# Shaping a minibinder against very short patch repair endonuclease

The starting design is a helical minibinder of 91 residues that lies against helices and loops of its target, a bacterial very short patch repair endonuclease.

Target sequence: MRTDPMRSALMSKVRGKDTQPELIVRRKLHELGGRFRLHRRDLPGSPDIVMPSRNVALFVHGCFWHRHENCKMASMPKTRQDFWREKFDANMARDQRNMTDLERLGWRVEVIWECETRKREALSGRLKHLLTNSSKS

Starting binder: NEFNEEEQEMTLFILVQIVNLAMQFEKEEGEKLLKEILKMTDKEALKYALKELKKVKKEAKEKGDEDLVEKAEDILMLAEDEFPEIMKEVQ

Folding the sequences together gives this model.
């Protein structure tokens, strides 16, 4: 039988609705009164969340695979580090191309990192900023 | 002592990646996978989940889901580098 700490950790991270970074962001946006669409497949990079009225395309990135700088969750694999470095560089280049393409189409591109979804007040403040700034004249 | 703390953290990361990808591919199979690995030791869970990931990768390839195949392959390569002895048993 798996120990209670590992079992609890696994359940908390894969239960989906309450612990997935993307769903945490969606729930917070909804709580703040935000209106959004999941319009990801017809745009470069398939953004996780789109707010058309504000021209915002939002990505919720996993820190490990997307290489969040100076982040504990973006550890380097123990072996074949040249291989992994090349693979991570390709991922980051793809991310950059998608962001550039979205900007050329007129979107404001924002990234929220997985680890940032754990910081409730900071996340709330950042999402409030995204929801209020584009209508200013 | 089966795994040290660092190995336990990597085990958890890999298991979460596999279950979420399996749920993305077919929710009921992903939920079944989660239920099974919760009954196992870390090494048993890794072996079981990695075998299921290979199956998911094969089925995704047959359906032309190239994004899922790439993600599955990345997880398999990570497991090869972090737990090579386990990957020998998953062949």
């Amino acid at each position: 039988m798996r120990t209670d700490p590992m079992r609890s950790a696994l359940m908390s991270k894969v239960r989906g609705k309450d612990t997935q970074p993307e769903l945490i962001v969606r729930r917070k946006l909804h709580e703040l009164g935000g209106r959004f669409r999941l319009h990801r497949r017809d745009l470069p990079g398939s953004p996780d969340i789109v707010m058309p009225s504000r021209n915002v395309a939002l990505f919720v990135h996993g820190c490990f695979w997307h290489r969040h700088e100076n982040c504990k969750m973006a550890s380097m694999p123990k072996t074949r580090q040249d291989f992994w470095r090349e693979k991570f560089d390709a991922n980051m280049a793809r991310d950059q191309r998608n962001m550039t393409d979205l900007e050329r189409l007129g979107w404001r591109v924002e990234v929220i990192w997985e680890c940032e979804t754990r910081k409730r007040e900071a996340l709330s403040g950042r999402l409030k900023h995204l929801l209020t700034n584009s209508s200013k004249s | 002592n089966e795994f040290n703390e660092e190995e336990q953290e990597m085990t958890l990361f890999i298991l979460v990646q596999i279950v979420n990808l399996a749920m993305q591919f077919e929710k009921e199979e992903g939920e079944k996978l989660l239920k099974e690995i919760l009954k196992m030791t870390d090494k048993e869970a890794l072996k079981y989940a990695l075998k299921e990931l290979k199956k998911v990768k094969k089925e995704a390839k047959e359906k032309g889901d190239e994004d899922l195949v790439e993600k599955a392959e990345d997880i398999l390569m990570l497991a090869e580098d972090e737990f090579p002895e386990i990957m020998k048993e998953v062949q």

Binder helices 1 and 2 gather hydrophobic side chains around target Leu10 and Val14. Helix 1 also reaches target Phe64 and Trp65, while helix 4 meets these aromatic residues and the target stretch from Pro77 to Lys87. All structures here, and all judgments of stronger, weaker or unchanged binding, are computed rather than measured. Each mutation is made in the binder and compared with the best design so far.

## 1. Leu34Phe

Does Leu34Phe make this a better binder?

Result: Yes, it is predicted to. In helix 2, Leu34 rests on target Leu10 and Val14. Phenylalanine keeps those contacts and adds target Met11 and Arg15, so the larger ring probably covers more of this helical surface. The mutation is carried forward.

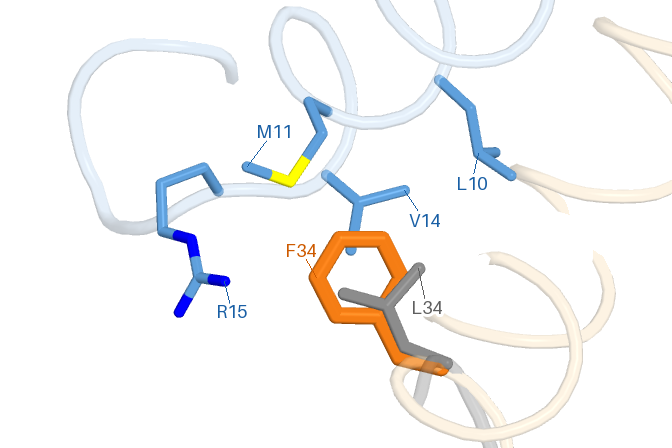
Leu34Phe, with the old side chain in gray, the new one in orange, and target Leu10, Met11, Val14 and Arg15 in blue. Dashes in these pictures mark polar contacts in a single prediction; the description keeps to bonds found in a majority of the models.

## 2. Met40Glu

If the Met40Glu variant were made, would it lose grip on the target?

Result: Yes, its predicted grip loosens greatly. In the best design so far, this loop methionine has no consistent target contact, yet the variant cannot be placed reliably on the target. The contacts do not explain the loss.

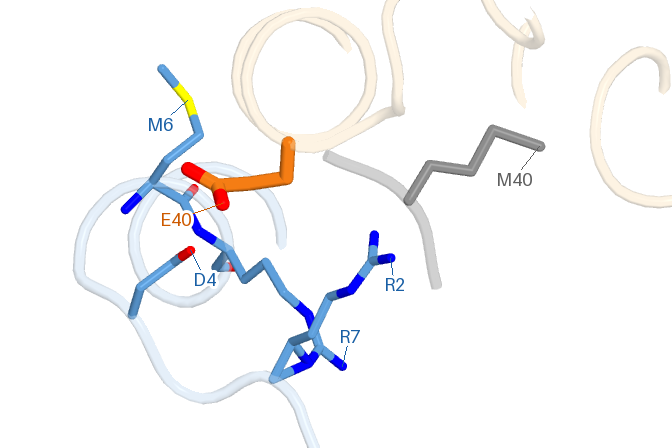
Met40Glu laid onto the earlier design's pose, with target Arg2, Asp4, Met6 and Arg7.

## 3. Phe13Tyr

Is Phe13Tyr worth synthesizing for tighter binding?

Result: No, it is expected to bind far worse. Phe13 in helix 1 nestles against target Phe64 and Trp65, whereas tyrosine yields no dependable binding arrangement. This aromatic patch may have little room for an added hydroxyl, which is also costly to bury.

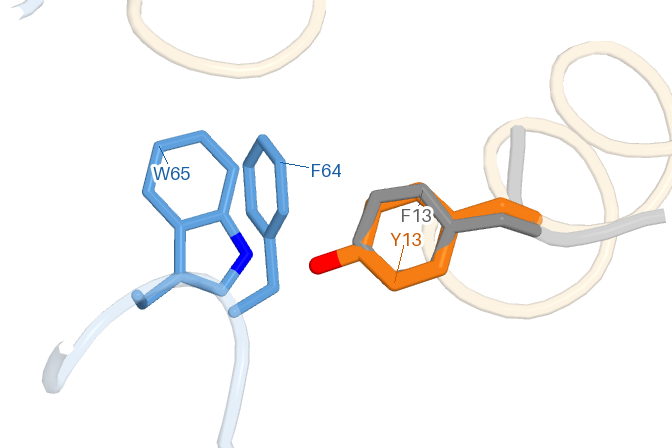
Phe13Tyr beside target Phe64 and Trp65.

## 4. Ile37Phe

How does Ile37Phe alter recognition of the target?

Result: Predicted recognition is about the same. Either side chain in helix 2 touches target Leu10. The variant gains a backbone hydrogen bond with target Arg7, but binder Leu12 loses target Ala9 and Lys13, and binder Val16 also loses that lysine. These changes may cancel, and Ile37 stays.

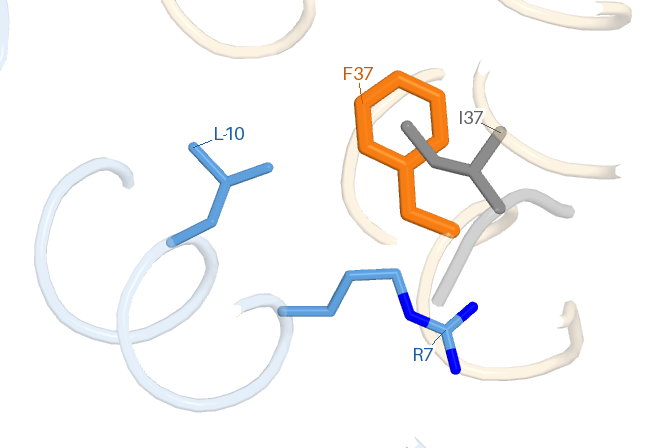
Ile37Phe beside target Arg7 and Leu10.

## 5. Asp74Leu

Is it true that Asp74Leu would leave binding unaffected?

Result: No, computed binding drops sharply. Asp74 in helix 4 touches target Trp65 and forms a salt bridge with target Lys87. Leucine touches both and adds target Phe83 and Trp84, but carries no charge. The extra hydrophobic contact apparently cannot replace the salt bridge.

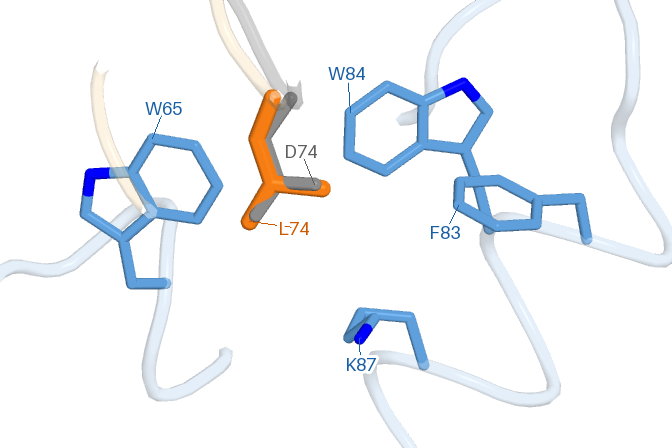
Asp74Leu among target Trp65, Phe83, Trp84 and Lys87.

## 6. Glu82Asp

Does Glu82Asp improve the binder?

Result: No, it is predicted to make it worse. Glu82 in helix 4 hydrogen-bonds to the backbone of target Lys78, while aspartate makes no lasting contact. It has the same charge but is one methylene shorter, so it probably cannot reach.

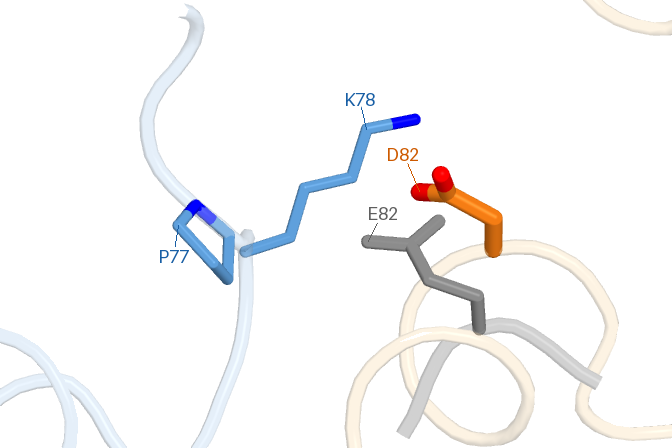
Glu82Asp near target Pro77 and Lys78.

## 7. Met77Tyr

Would the Met77Tyr variant lose its grip?

Result: Yes, the modelled grip loosens. Met77 in helix 4 lies against target Phe83 and Trp84. Tyrosine retains both and adds a backbone hydrogen bond with target Arg80, so the contacts offer no clear cause. Flexible methionine may simply fit these rings better.

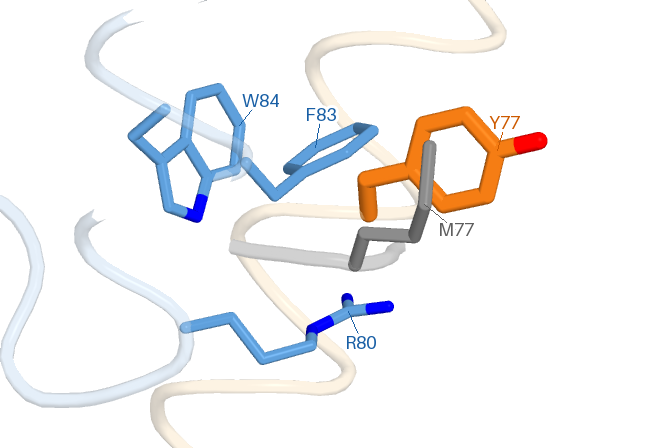
Met77Tyr beside target Arg80, Phe83 and Trp84.

## 8. Asp81Gln

If the goal is tighter binding, is Asp81Gln worth making?

Result: No, predicted binding is far worse. Asp81 in helix 4 hydrogen-bonds to target Thr79 and Trp84 and forms a salt bridge with target Arg80. With glutamine, no trustworthy complex emerges. The longer side chain may not fit where these hydrogen bonds form.

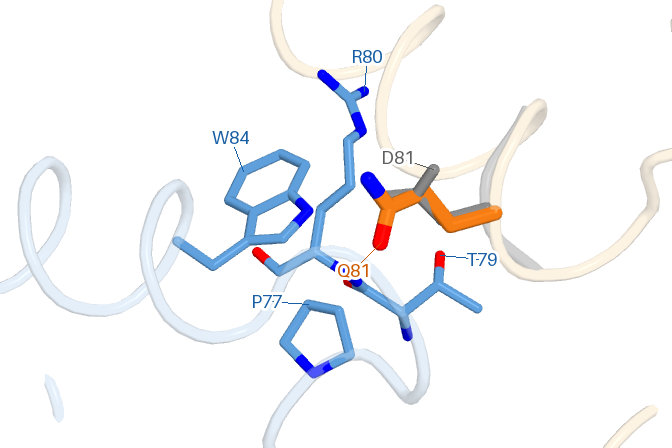
Asp81Gln laid onto the earlier design's pose, with target Pro77, Thr79, Arg80 and Trp84.

## 9. Asp74Thr

What does Asp74Thr do to target recognition?

Result: Predicted recognition worsens greatly. Threonine touches target Trp65, Trp84 and Lys87, but aspartate's salt bridge is gone, and binder Phe13 loses contact with target Trp65. As with leucine, the missing charge is a likely cause.

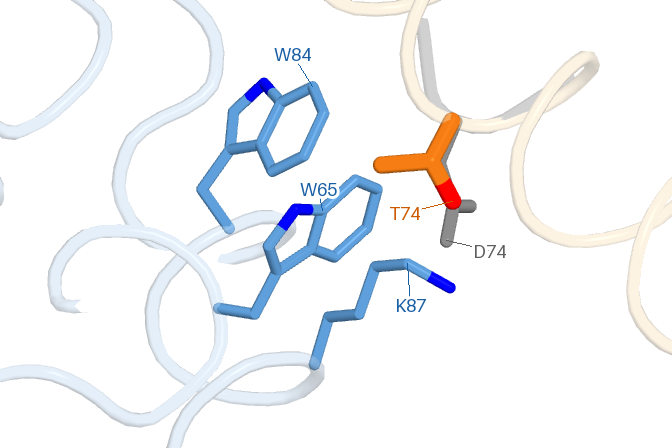
Asp74Thr among target Trp65, Trp84 and Lys87.

## 10. Asp42Glu

Would Asp42Glu leave binding as it is?

Result: No, binding is predicted to rise. Both acidic side chains in helix 3 touch target Met6, and elsewhere binder Asn20 gains contact with target Gln20. A subtle shift in seating is possible, but the local contacts do not explain the gain. Glu42 joins Phe34 in the best design so far.

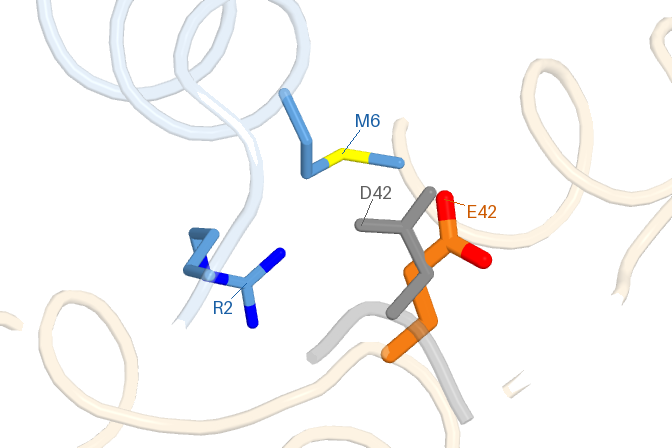
Asp42Glu near target Arg2 and Met6.

## 11. Glu42Met

Does Glu42Met make a better binder?

Result: No, the prediction is a worse one. Methionine still touches target Met6, but binder Asn20 loses target Gln20, and binder Glu31 loses its salt bridge with target Arg15. The cost may therefore be indirect. Glu42 stays.

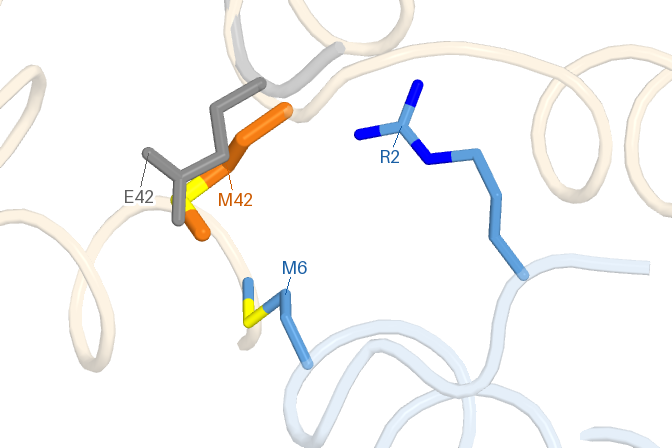
Glu42Met near target Arg2 and Met6.

## 12. Asp81Ser

If Asp81Ser were made, would the binder's hold weaken?

Result: No, it is expected to tighten. Serine gives up the salt bridge with target Arg80, but keeps hydrogen bonds with target Thr79 and Trp84 and adds another to the Thr79 backbone. Elsewhere, binder Glu70 gains a salt bridge with target Lys87, while binder Asn20 loses target Gln20. Set beside glutamine, this suggests that a short hydrogen-bonding side chain matters more here than charge. Ser81 is carried forward.

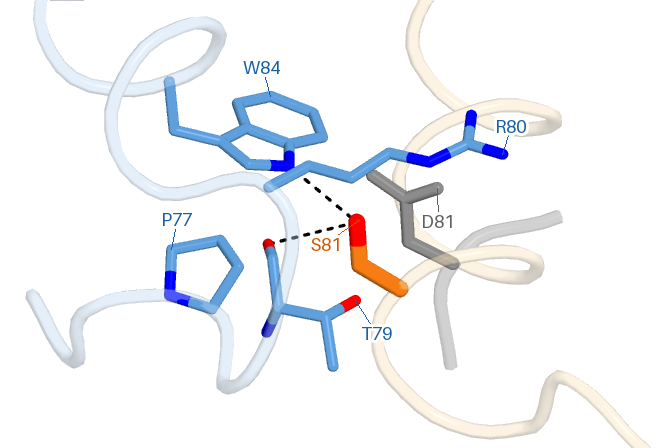
Asp81Ser among target Pro77, Thr79, Arg80 and Trp84.

## 13. Glu42Pro

Is Glu42Pro worth synthesizing to strengthen binding?

Result: Probably not, as computed binding looks unchanged. Proline touches target Met6, as glutamate does. It may be tolerated because it sits near the start of helix 3, where its rigid ring disrupts little. Negative charge seems dispensable here, though Glu42 is retained.

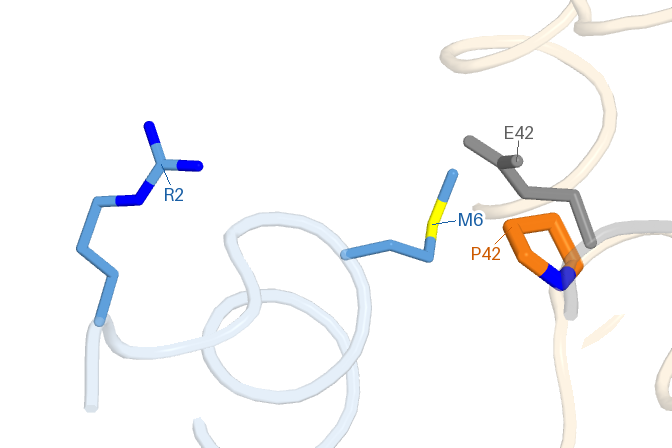
Glu42Pro near target Arg2 and Met6.

## 14. Asp74Tyr

How does Asp74Tyr change the way the binder recognises its target?

Result: Modelled recognition becomes far worse. Tyrosine still touches target Trp65, but trades the salt bridge with target Lys87 for a hydrogen bond. Binder Gln17 and Leu78 lose target Trp65, and binder Glu31 loses target Arg15. The lost charge is again a likely cause, perhaps compounded by bulk.

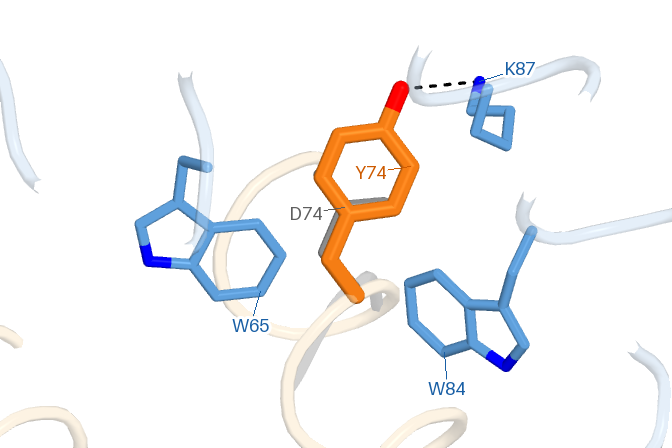
Asp74Tyr among target Trp65, Trp84 and Lys87.

## 15. Phe13Trp

Is it true that Phe13Trp makes no difference to binding?

Result: No, predicted binding falls steeply. Tryptophan still meets target Phe64 and Trp65, but binder Leu12, Gln17 and Glu70 lose their links to target Met6, Trp65 and Lys87, respectively. Together with tyrosine, this suggests that anything larger than phenylalanine crowds the site.

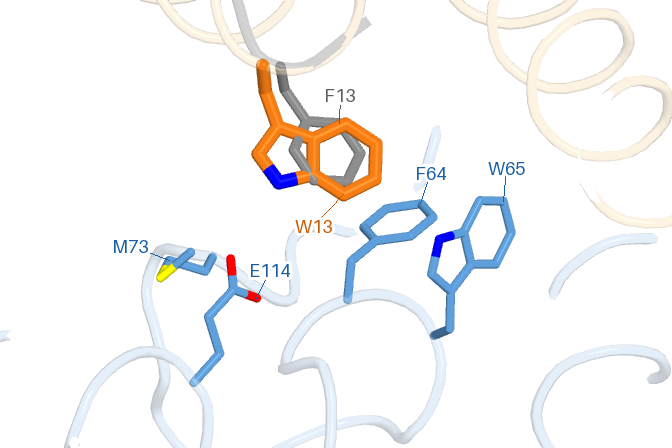
Phe13Trp with target Phe64, Trp65, Met73 and Glu114.

## 16. Lys39Gly

Does Lys39Gly give a better binder?

Result: No, a far worse one is predicted. Lys39 in helix 2 only grazes target Met1, so direct contact does not explain why the variant has no reliable placement. Glycine favors a flexible backbone and may destabilize the helix end.

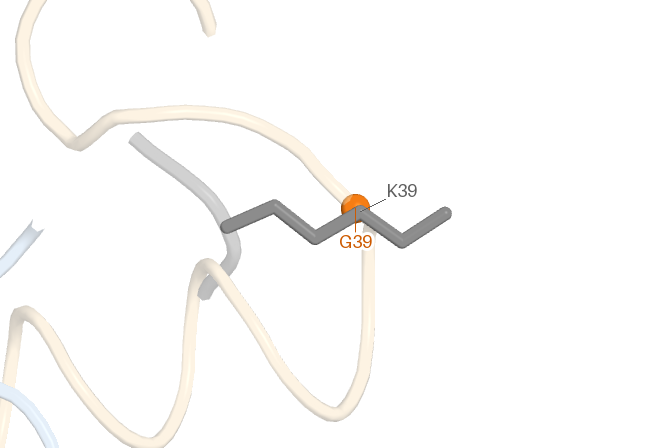
Lys39Gly laid onto the earlier design's pose, with no target residue close enough to be drawn.

## What this target wants from a binder

The best design overall is Leu34Phe+Asp42Glu+Asp81Ser. It is predicted to bind far better than the starting design, and its interface is modelled with confidence.

Final binder: NEFNEEEQEMTLFILVQIVNLAMQFEKEEGEKLFKEILKMTEKEALKYALKELKKVKKEAKEKGDEDLVEKAEDILMLAESEFPEIMKEVQ

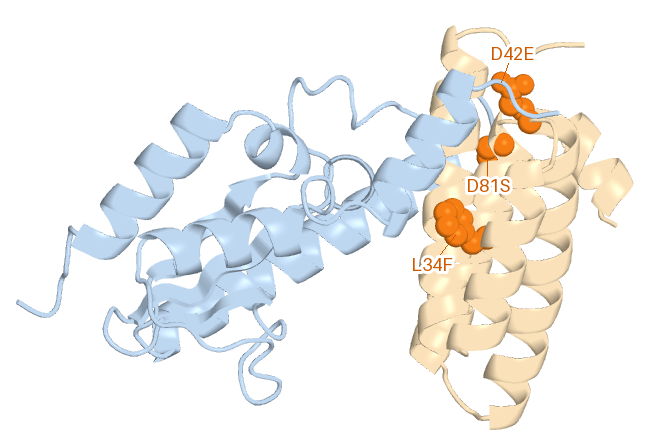
The final complex, with the target in pale blue, the binder in pale orange and the side chains of Leu34Phe+Asp42Glu+Asp81Ser as orange spheres.

The predictions favor hydrophobic cover over the target helix bearing Leu10 and Val14, supplied by binder Leu12, Val16, Val19, Ile37, Leu38 and a phenylalanine at position 34. The target's aromatic Phe64, Trp65, Phe83 and Trp84 are met by binder Phe13, Met77 and Leu78. Among the binder's polar positions, the predictions favor aspartate at 74 to pair with target Lys87, a small serine at 81 to hydrogen-bond with target Thr79 and Trp84, and glutamate at 82 to reach the backbone of target Lys78. At binder position 42, glutamate and proline do about equally well, for reasons the contacts leave open.

The predictions argue against larger rings at binder position 13, uncharged residues at 74, tyrosine at 77, glutamine at 81, a shorter acid at 82, and aspartate or methionine at 42. They also disfavor glycine at 39 and glutamate at 40, where mutations can be costly even though the original side chains make little contact with the target.